# Shaping a nanobody against a helix-turn-helix protein

The target is an HTH cro/C1-type domain-containing protein from Alphaproteobacteria, or possibly one domain of it.

Target sequence: MLPVQCRMARVALNLGVRDLAVAAKVSTQTISRFERGDELKPSTIAAIRTALESAGVELIPENGGGPGVRLKKP

Starting nanobody: QVQLVESGGGLVQPGGSLRLSCAASGSISLIILVGWYRQAPGEQRESVASMRRGGTEYYADSVKGRFTISRDNAKNTVALQMNSLKPEDTAVYYCHARKITASGNEHYWGQGTQVTVSS

Structure prediction before any mutation:
């Protein structure tokens, strides 16, 4: 998961940084650091990704197109 | 904890209209989906309409064009406007909310409101 995908997913879900931090069990600073390109532990990135996916997004890898996100149907 | 309270059910003639309302209270941050389900006697509970936190709406095919979901974030309410009601719409209607938490998704239900469409 790329930093830009995390920001795209948050916007698609209408979640603020604080909202995602609660859902992922991380600090707001951790989310902000990730989204500005700082290195995080792979386990921390996985926790953020899991929270976003549980909230209803699918992460689209760079596969012939740019990286993206999509809303899952409920 | 989230509490959901429905209102607006009743008896109405075919072709009539009703507006259901659901008031949410408690710890309502991180609610990501709100909506309406219904259950008729002897049937499974089915999704009728839902709305994402971002405002995207979803409808069951049987109610498209007749029902409209809406919300008022200032009042923490979600409503279902039901037009062109049919006898097949007779059911108990439940307000539903899905909340994400650090331990997964939590689902909250109201107690239900009866809608009866009959001559």
């Amino acid at each position: 998961m790329l930093p830009v995908q995390c920001r795209m997913a948050r916007v698609a879900l209408n979640l603020g940084v604080r909202d995602l931090a609660v859902a992922a069990k991380v600090s707001t600073q951790t989310i902000s650091r990730f989204e500005r390109g700082d290195e995080l532990k792979p386990s921390t990135i996985a926790a953020i990704r899991t929270a976003l996916e549980s909230a209803g997004v699918e992460l689209i890898p760079e596969n012939g197109g740019g990286p993206g996100v999509r809303l899952k149907k409920p | 904890q989230v509490q959901l309270v429905e209102s607006g059910g009743g008896l109405v003639q075919p072709g009539g209209s009703l507006r259901l309302s659901c008031a949410a209270s408690g710890s309502i941050s991180l609610i990501i989906l709100v909506g309406w389900y219904r259950q008729a006697p002897g049937e499974q509970r089915e999704s009728v309409a839902s709305m994402r936190r971002g405002g995207t709406e979803y409808y069951a095919d049987s109610v498209k064009g007749r029902f409209t979901i809406s919300r008022d974030n200032a009042k923490n309410t979600v409503a279902l406007q039901m037009n062109s009601l049919k006898p097949e719409d007779t059911a108990v209607y439940y307000c539903h909310a899905r909340k994400i938490t650090a331990s997964g998704n939590e689902h909250y239900w109201g107690q239900g409101t009866q809608v009866t469409v009959s001559s």

The site combines the target's helical residues Asp19, Val22, Ala23 and Ala55, loop residues such as Asn14, Leu15 and Lys25, and the tail from Leu71 to Pro74. All three of the nanobody's binding loops, CDR1 to CDR3, reach it. Numbering runs sequentially along each chain, without an antibody scheme, and every change is to the nanobody. The structures and effects on binding all come from computation, not experiment.

## 1. What happens with serine in place of Arg52 and glutamine in place of Tyr58?

Both sit in CDR2 and hold the target's tail: Arg52 rests against Leu71 and hydrogen-bonds to the Lys72 backbone, while Tyr58 lies on Pro74. The result is a large predicted loss, so the starting design remains the running best. The model cannot place this variant reliably. Smaller polar side chains probably cover the tail poorly, though either change could be responsible.

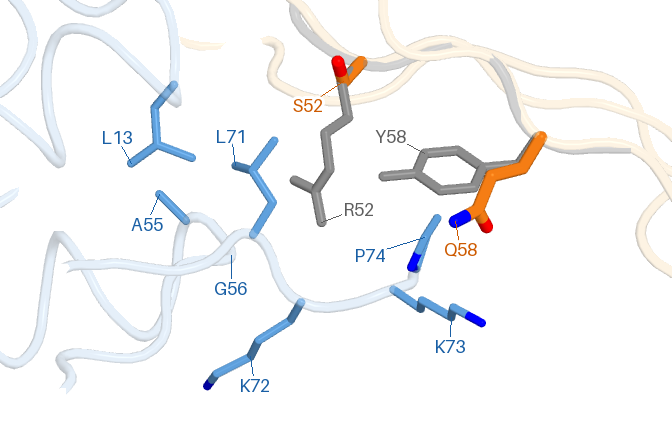
Serine at 52 and glutamine at 58, laid onto the earlier pose near the target's Leu71 to Pro74, with old side chains gray, new ones orange and target residues blue. Dashes in these pictures mark polar contacts in a single prediction; the text goes by what most predictions agree on, which may be fewer bonds.

## 2. What does leucine in place of Ile100 do?

Ile100, in CDR3, sits against the target's Ala23 and Ala55. Computed binding goes up, and leucine is carried forward. It keeps both contacts and adds the target's Ser54. Leucine is just as oily but branches farther from the backbone, which may fit these small helical residues better.

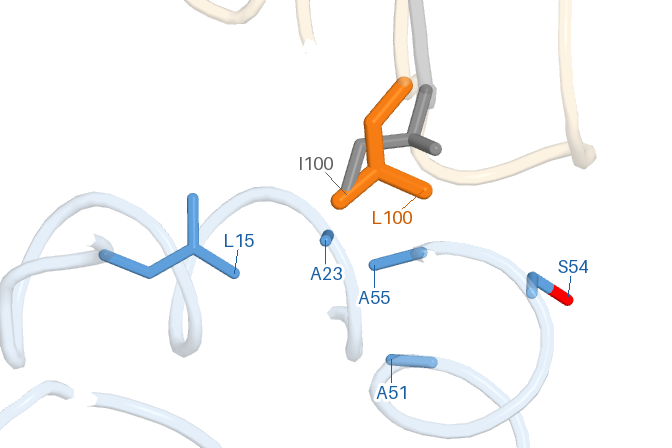
Leucine in place of Ile100, by the target's Ala23, Ser54 and Ala55.

## 3. How about isoleucine in place of Thr56 and methionine in place of Ala102?

Thr56 in CDR2 grazes the target's Leu71, and Ala102 in CDR3 meets its Lys25. Predicted binding is about the same, and neither change is kept. The new side chains make the same contacts as the old, so their extra nonpolar bulk seems to find nothing more to cover.

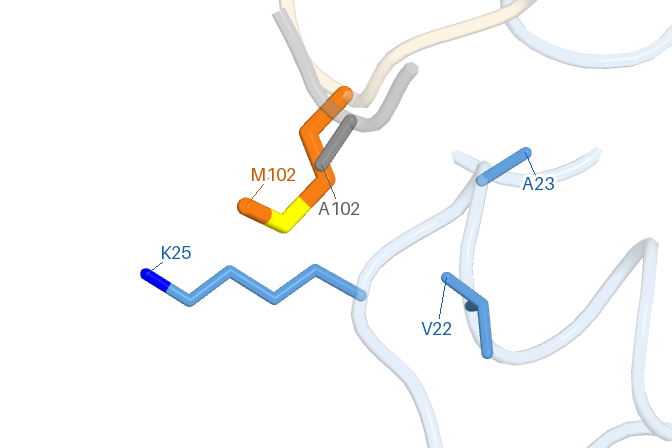
Methionine in place of Ala102, near the target's Val22, Ala23 and Lys25.

## 4. What comes of tyrosine in place of Ser50 and aspartate in place of Ala102?

Ser50 in CDR2 only brushes the target's Pro74, while Ala102 leans on its Lys25. The pair is expected to hurt and is dropped. Asp102 forms a salt bridge with Lys25, but Tyr50 makes no lasting contact with the target. Exposed salt bridges often yield little because water competes for both charges, and the ring may be awkward at 50, but the two effects cannot be separated.

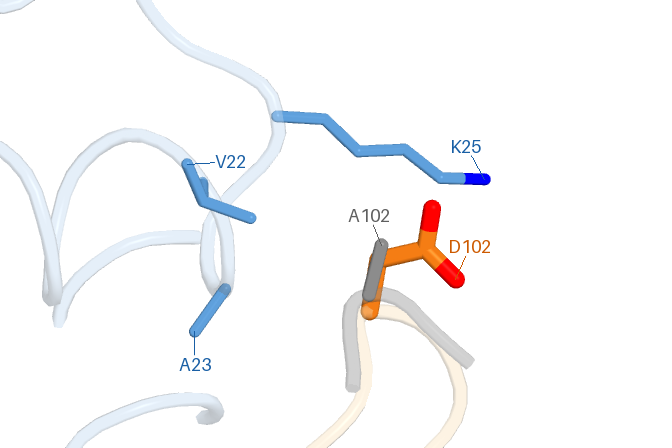
Aspartate in place of Ala102, with the target's Val22, Ala23 and Lys25.

## 5. What follows from phenylalanine in place of Leu33 and tyrosine in place of Arg52?

Leu33 in CDR1 touches the target's Pro74. Arg52 lies against its Gly56 and Leu71 and hydrogen-bonds to the backbone of its Ala55, Gly56 and Lys72. This variant is predicted to bind more tightly and becomes the running best.

Phe33 stays on Pro74. Tyr52 nestles against the target's Leu13, Gly56, Leu71 and Lys72, keeping only the Lys72 hydrogen bond. Nearby, the nanobody's Arg53 gains the target's Leu13 but gives up Leu15 and a salt bridge to Asp19. Broader nonpolar contact plausibly outweighs the lost polar links, though the credit belongs to the pair.

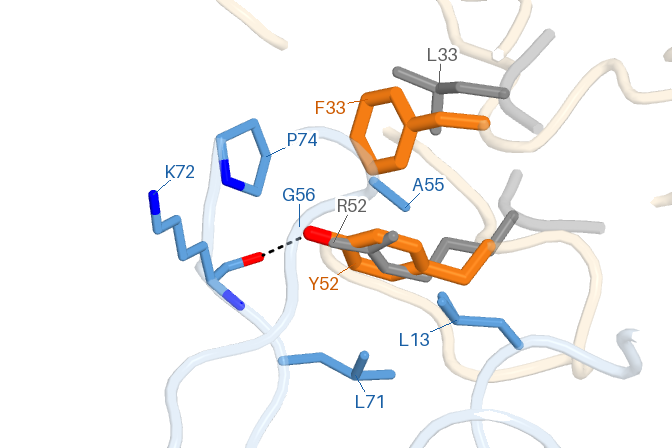
Tyrosine at 52 and phenylalanine at 33, with the target's Leu13, Leu71, Lys72 and Pro74.

## 6. What about phenylalanine in place of Arg53 and glutamate in place of Tyr58?

Arg53 in CDR2 contacts the target's Leu13 and Asn14 and hydrogen-bonds to the Asn14 backbone. Tyr58 covers its Lys73 and Pro74. Computed binding falls sharply, and both changes are discarded. No dependable pose emerges. One change removes a hydrogen-bond donor and the other takes a ring off the tail, and either might matter.

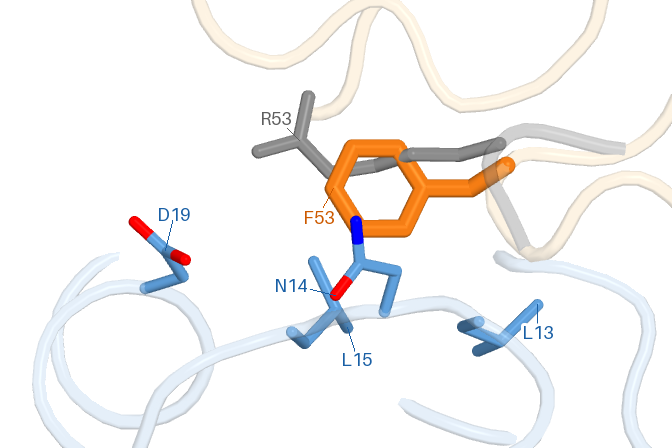
Phenylalanine in place of Arg53, laid onto the earlier pose by the target's Leu13, Asn14, Leu15 and Asp19.

## 7. How does aspartate in place of Tyr58 fare?

The tyrosine ring rests on the target's Lys73 and Pro74. By the model, the variant is far less likely to bind, so tyrosine stays. Again the complex has no trustworthy arrangement. An acid could in principle pair with Lys73, but this spot appears to need a broad surface against the proline and the lysine's carbon chain.

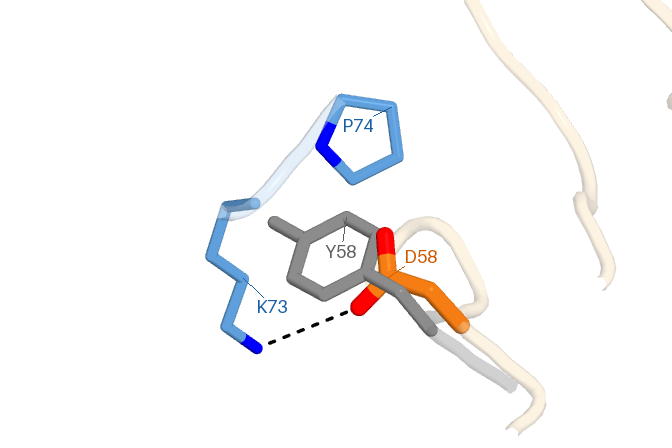
Aspartate in place of Tyr58, with the target's Lys73 and Pro74.

## 8. What happens with phenylalanine in place of Arg53 and glycine in place of Thr101?

Arg53 holds the target's Leu13 and Asn14, and Thr101 in CDR3 skims its Ala23. A large predicted loss leaves the running best unchanged. Phe53 only grazes the target's Ala12, Leu13 and Asn14, while Gly101 makes no steady contact. The nanobody's Gly54 gains a backbone hydrogen bond to Ala12, but Tyr52 leaves the target's Gly56 and Ala102 leaves Lys25. A poorly seated ring, a looser CDR3 or both could be the cause.

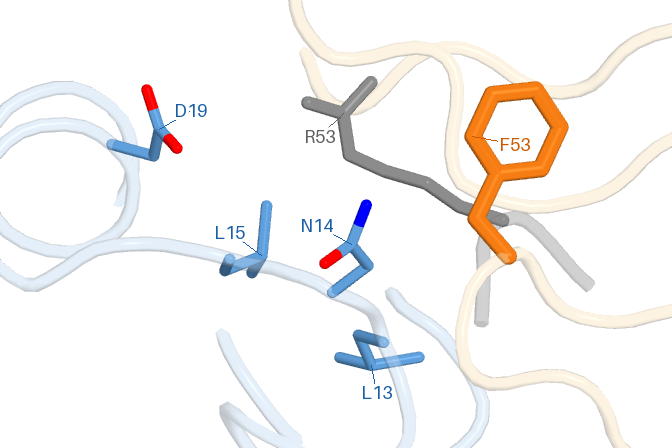
Phenylalanine in place of Arg53, beside the target's Leu13, Asn14, Leu15 and Asp19.

## 9. What does phenylalanine in place of Tyr52 do?

Tyr52 touches the target's Leu13, Gly56, Leu71 and Lys72 and hydrogen-bonds to the Lys72 backbone. The change is expected to hurt badly and is not kept. Phe52 retains only the two leucines. Since the side chains differ by just a hydroxyl, that group probably supplies the hydrogen bond and anchors the ring.

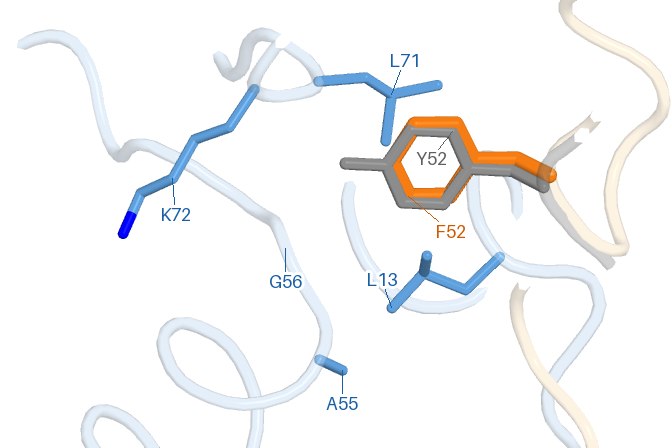
Phenylalanine in place of Tyr52, among the target's Leu13, Gly56, Leu71 and Lys72.

## 10. How about leucine in place of Ser50?

Ser50 makes only glancing contact with the target's Pro74. This variant is predicted to bind much more weakly, so serine remains. Leu50 does settle against Pro74, and the contacts do not explain the loss. Together with the tyrosine in trial 4, it suggests that bulk here may crowd neighboring residues.

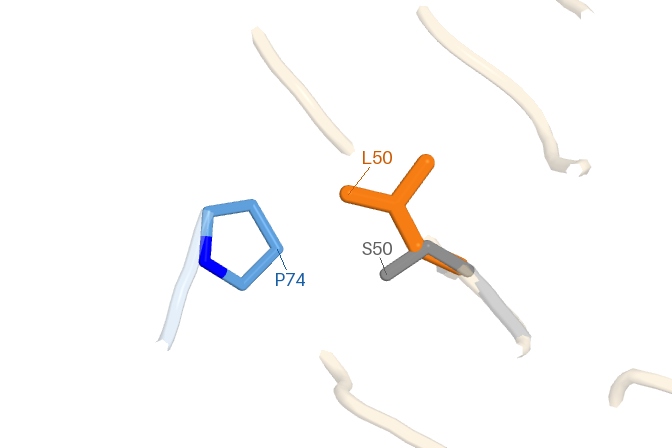
Leucine in place of Ser50, next to the target's Pro74.

## 11. What comes of glutamate in place of Tyr58, on its own?

Tyr58 still spans the target's Lys73 and Pro74. Computed binding drops steeply, and the change is set aside. As with aspartate, the model finds no reliable pose, so a longer acid seems no better a substitute for the ring. This change alone could account for the outcome of trial 6.

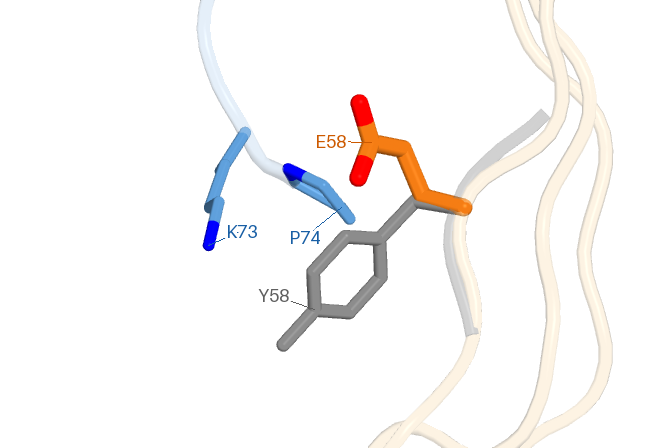
Glutamate in place of Tyr58, with the target's Lys73 and Pro74.

## 12. And valine in place of Tyr58?

The same ring over the target's Lys73 and Pro74 now gives way to a small nonpolar side chain. The predicted loss is large, and the running best stands. Val58 scarcely reaches either residue, and Tyr52 slips off the target's Gly56. Being nonpolar is apparently not enough without reach and breadth.

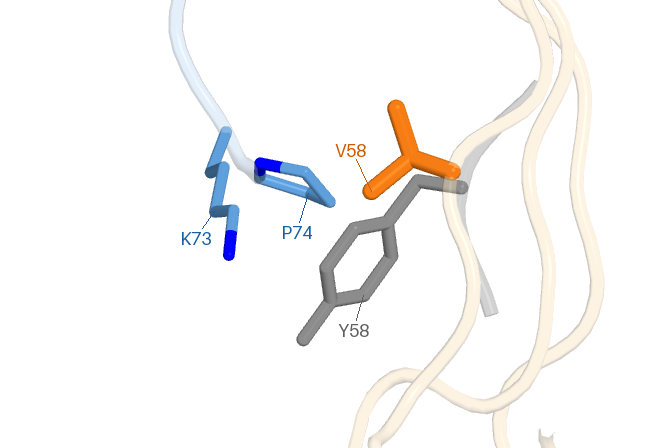
Valine in place of Tyr58, near the target's Lys73 and Pro74.

## 13. What about phenylalanine in place of Tyr58?

This removes only the hydroxyl from the side chain lying on the target's Lys73 and Pro74. By the model, the variant is more likely to bind, and it becomes the running best. Phe58 keeps both contacts, so they alone do not explain the gain. Unlike Tyr52, Tyr58 shows no hydrogen bond to the target, and shedding an unpartnered hydroxyl may lower the cost of burying the ring.

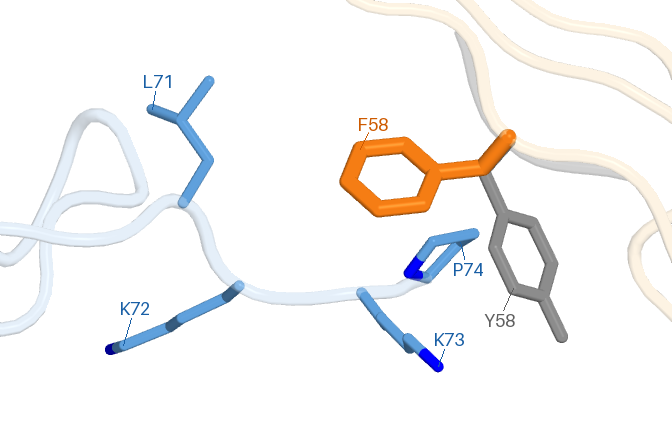
Phenylalanine in place of Tyr58, along the target's Leu71 to Pro74.

## 14. What follows from asparagine in place of Arg53 and lysine in place of Arg98?

Arg53 rests on the target's Leu13 and Asn14, bonding to the Asn14 backbone. Arg98 in CDR3 hydrogen-bonds to the backbone of the target's Ser54 and Ala55. Computed binding goes down, and neither change is kept.

Asn53 bonds to the backbone of Leu13 and Asn14 but loses the snug side-chain contact. Lys98 keeps the Ser54 bond and merely touches Ala55, while the nanobody's Asn105 gains contact with Ser54. Arginine's forked tip may suit that helix end better, though the loss could come from either position.

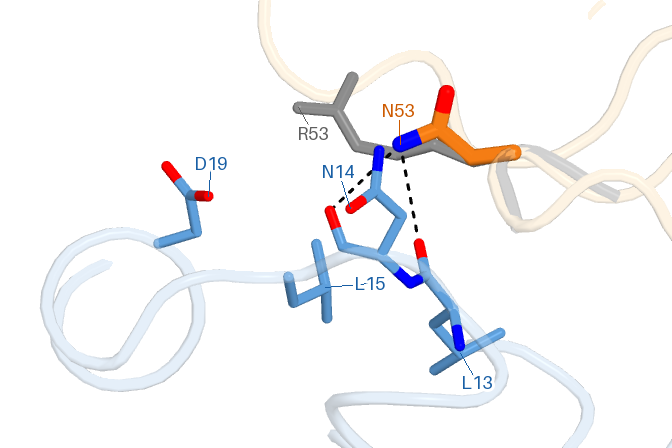
Asparagine in place of Arg53, by the target's Leu13, Asn14, Leu15 and Asp19.

## 15. How does alanine in place of Leu100 fare?

Leu100 covers the target's Ala23 and Ala55. The variant is predicted to bind far more weakly, so leucine stays. Ala100 has no steady hold on the target. Arg53 regains the target's Leu15 and the Asp19 salt bridge, yet this does not compensate. The two target alanines probably need a sizable nonpolar partner to fill the space beside them.

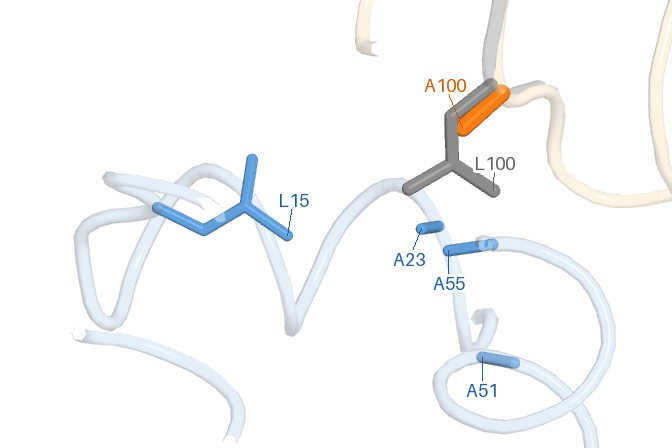
Alanine in place of Leu100, facing the target's Leu15, Ala23, Ala51 and Ala55.

## 16. What happens with leucine in place of Phe33 and tryptophan in place of Arg53?

Phe33 sits on the target's Pro74, and Arg53 engages its Leu13 and Asn14. Together the changes bring a large predicted loss and are dropped. Leu33 still touches Pro74, but Trp53 contacts only Asn14, without the hydrogen bond, and Tyr52 loses the target's Gly56. A bulky ring may fit poorly at 53, although undoing Phe33 could also contribute.

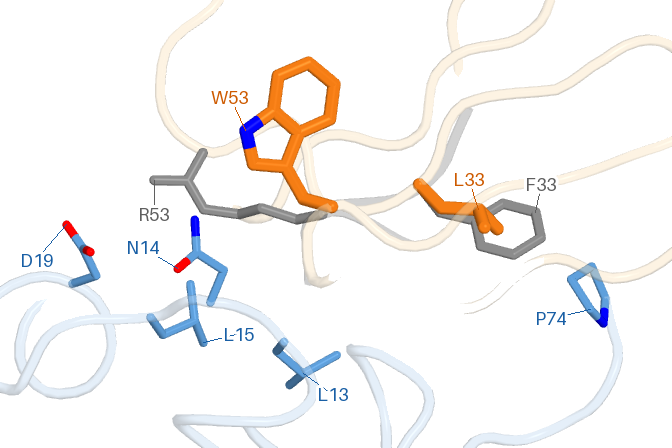
Tryptophan at 53 and leucine at 33, with the target's Leu13, Asn14 and Pro74.

## 17. What do methionine in place of Leu30 and glycine in place of Arg53 do?

Leu30 in CDR1 touches the target's Asp19, while Arg53 contacts its Leu13 and Asn14 and bonds to the Asn14 backbone. The result is a predicted gain, and both changes are carried forward.

Met30 reaches the target's Val22 as well as Asp19. Gly53 only skims the target, but the nanobody's Ile32 now meets Leu13 and Leu15, and its Gly54 forms a backbone hydrogen bond with Ala12. Tyr52 loses the target's Gly56. Removing the arginine may let the loops settle closer while methionine extends their reach, but neither change is tested alone.

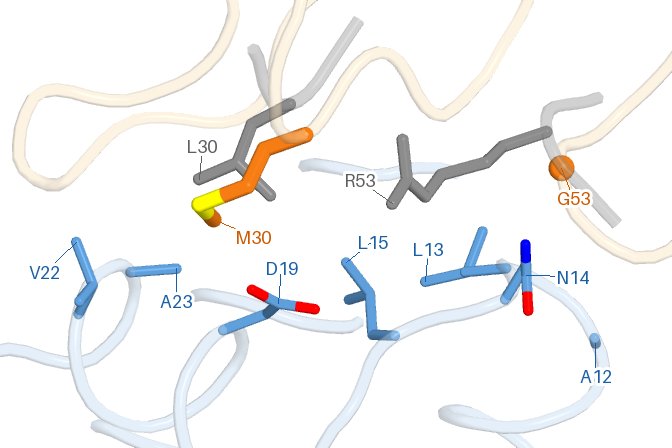
Glycine at 53 and methionine at 30, with the target's Ala12 to Leu15, Asp19 and Val22.

## What this target wants

The best design overall comes from trial 17 and is predicted to bind far more tightly than the start, with a confidently modelled interface. It carries Met30, Phe33, Tyr52, Gly53, Phe58 and Leu100.

Final nanobody: QVQLVESGGGLVQPGGSLRLSCAASGSISMIIFVGWYRQAPGEQRESVASMYGGGTEFYADSVKGRFTISRDNAKNTVALQMNSLKPEDTAVYYCHARKLTASGNEHYWGQGTQVTVSS

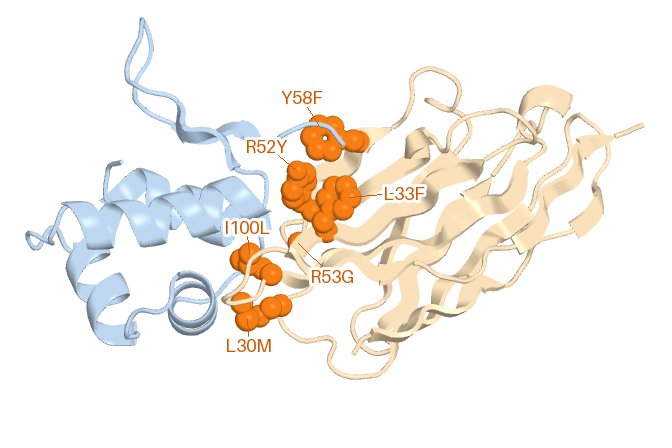
The whole final complex, with the target pale blue, the nanobody pale orange and side chains that differ from the start as orange spheres.

The predictions favor aromatic rings along the target's tail: phenylalanine at 58 over Leu71, Lys73 and Pro74, and tyrosine at 52, touching Leu13 and Leu71 and hydrogen-bonding to the Lys72 backbone. They also favor leucine at 100 against the target's Ala23 and Ala55. Phe33 on Pro74, Met30 on Asp19 and Val22, and Gly53 belong to the favored design, but each arrives with another change. The nanobody's Ile32 adds nonpolar contact, while its Gly54, Arg98 and Asn105 bond to the target's backbone.

The predictions argue against acids or valine at 58, removing the hydroxyl at 52, shrinking 100 and adding bulk at 50. Large rings at 53 also look unpromising, on evidence from paired changes only. No variant that gains a salt bridge improves computed binding, so close nonpolar fit and backbone hydrogen bonds appear to matter most here.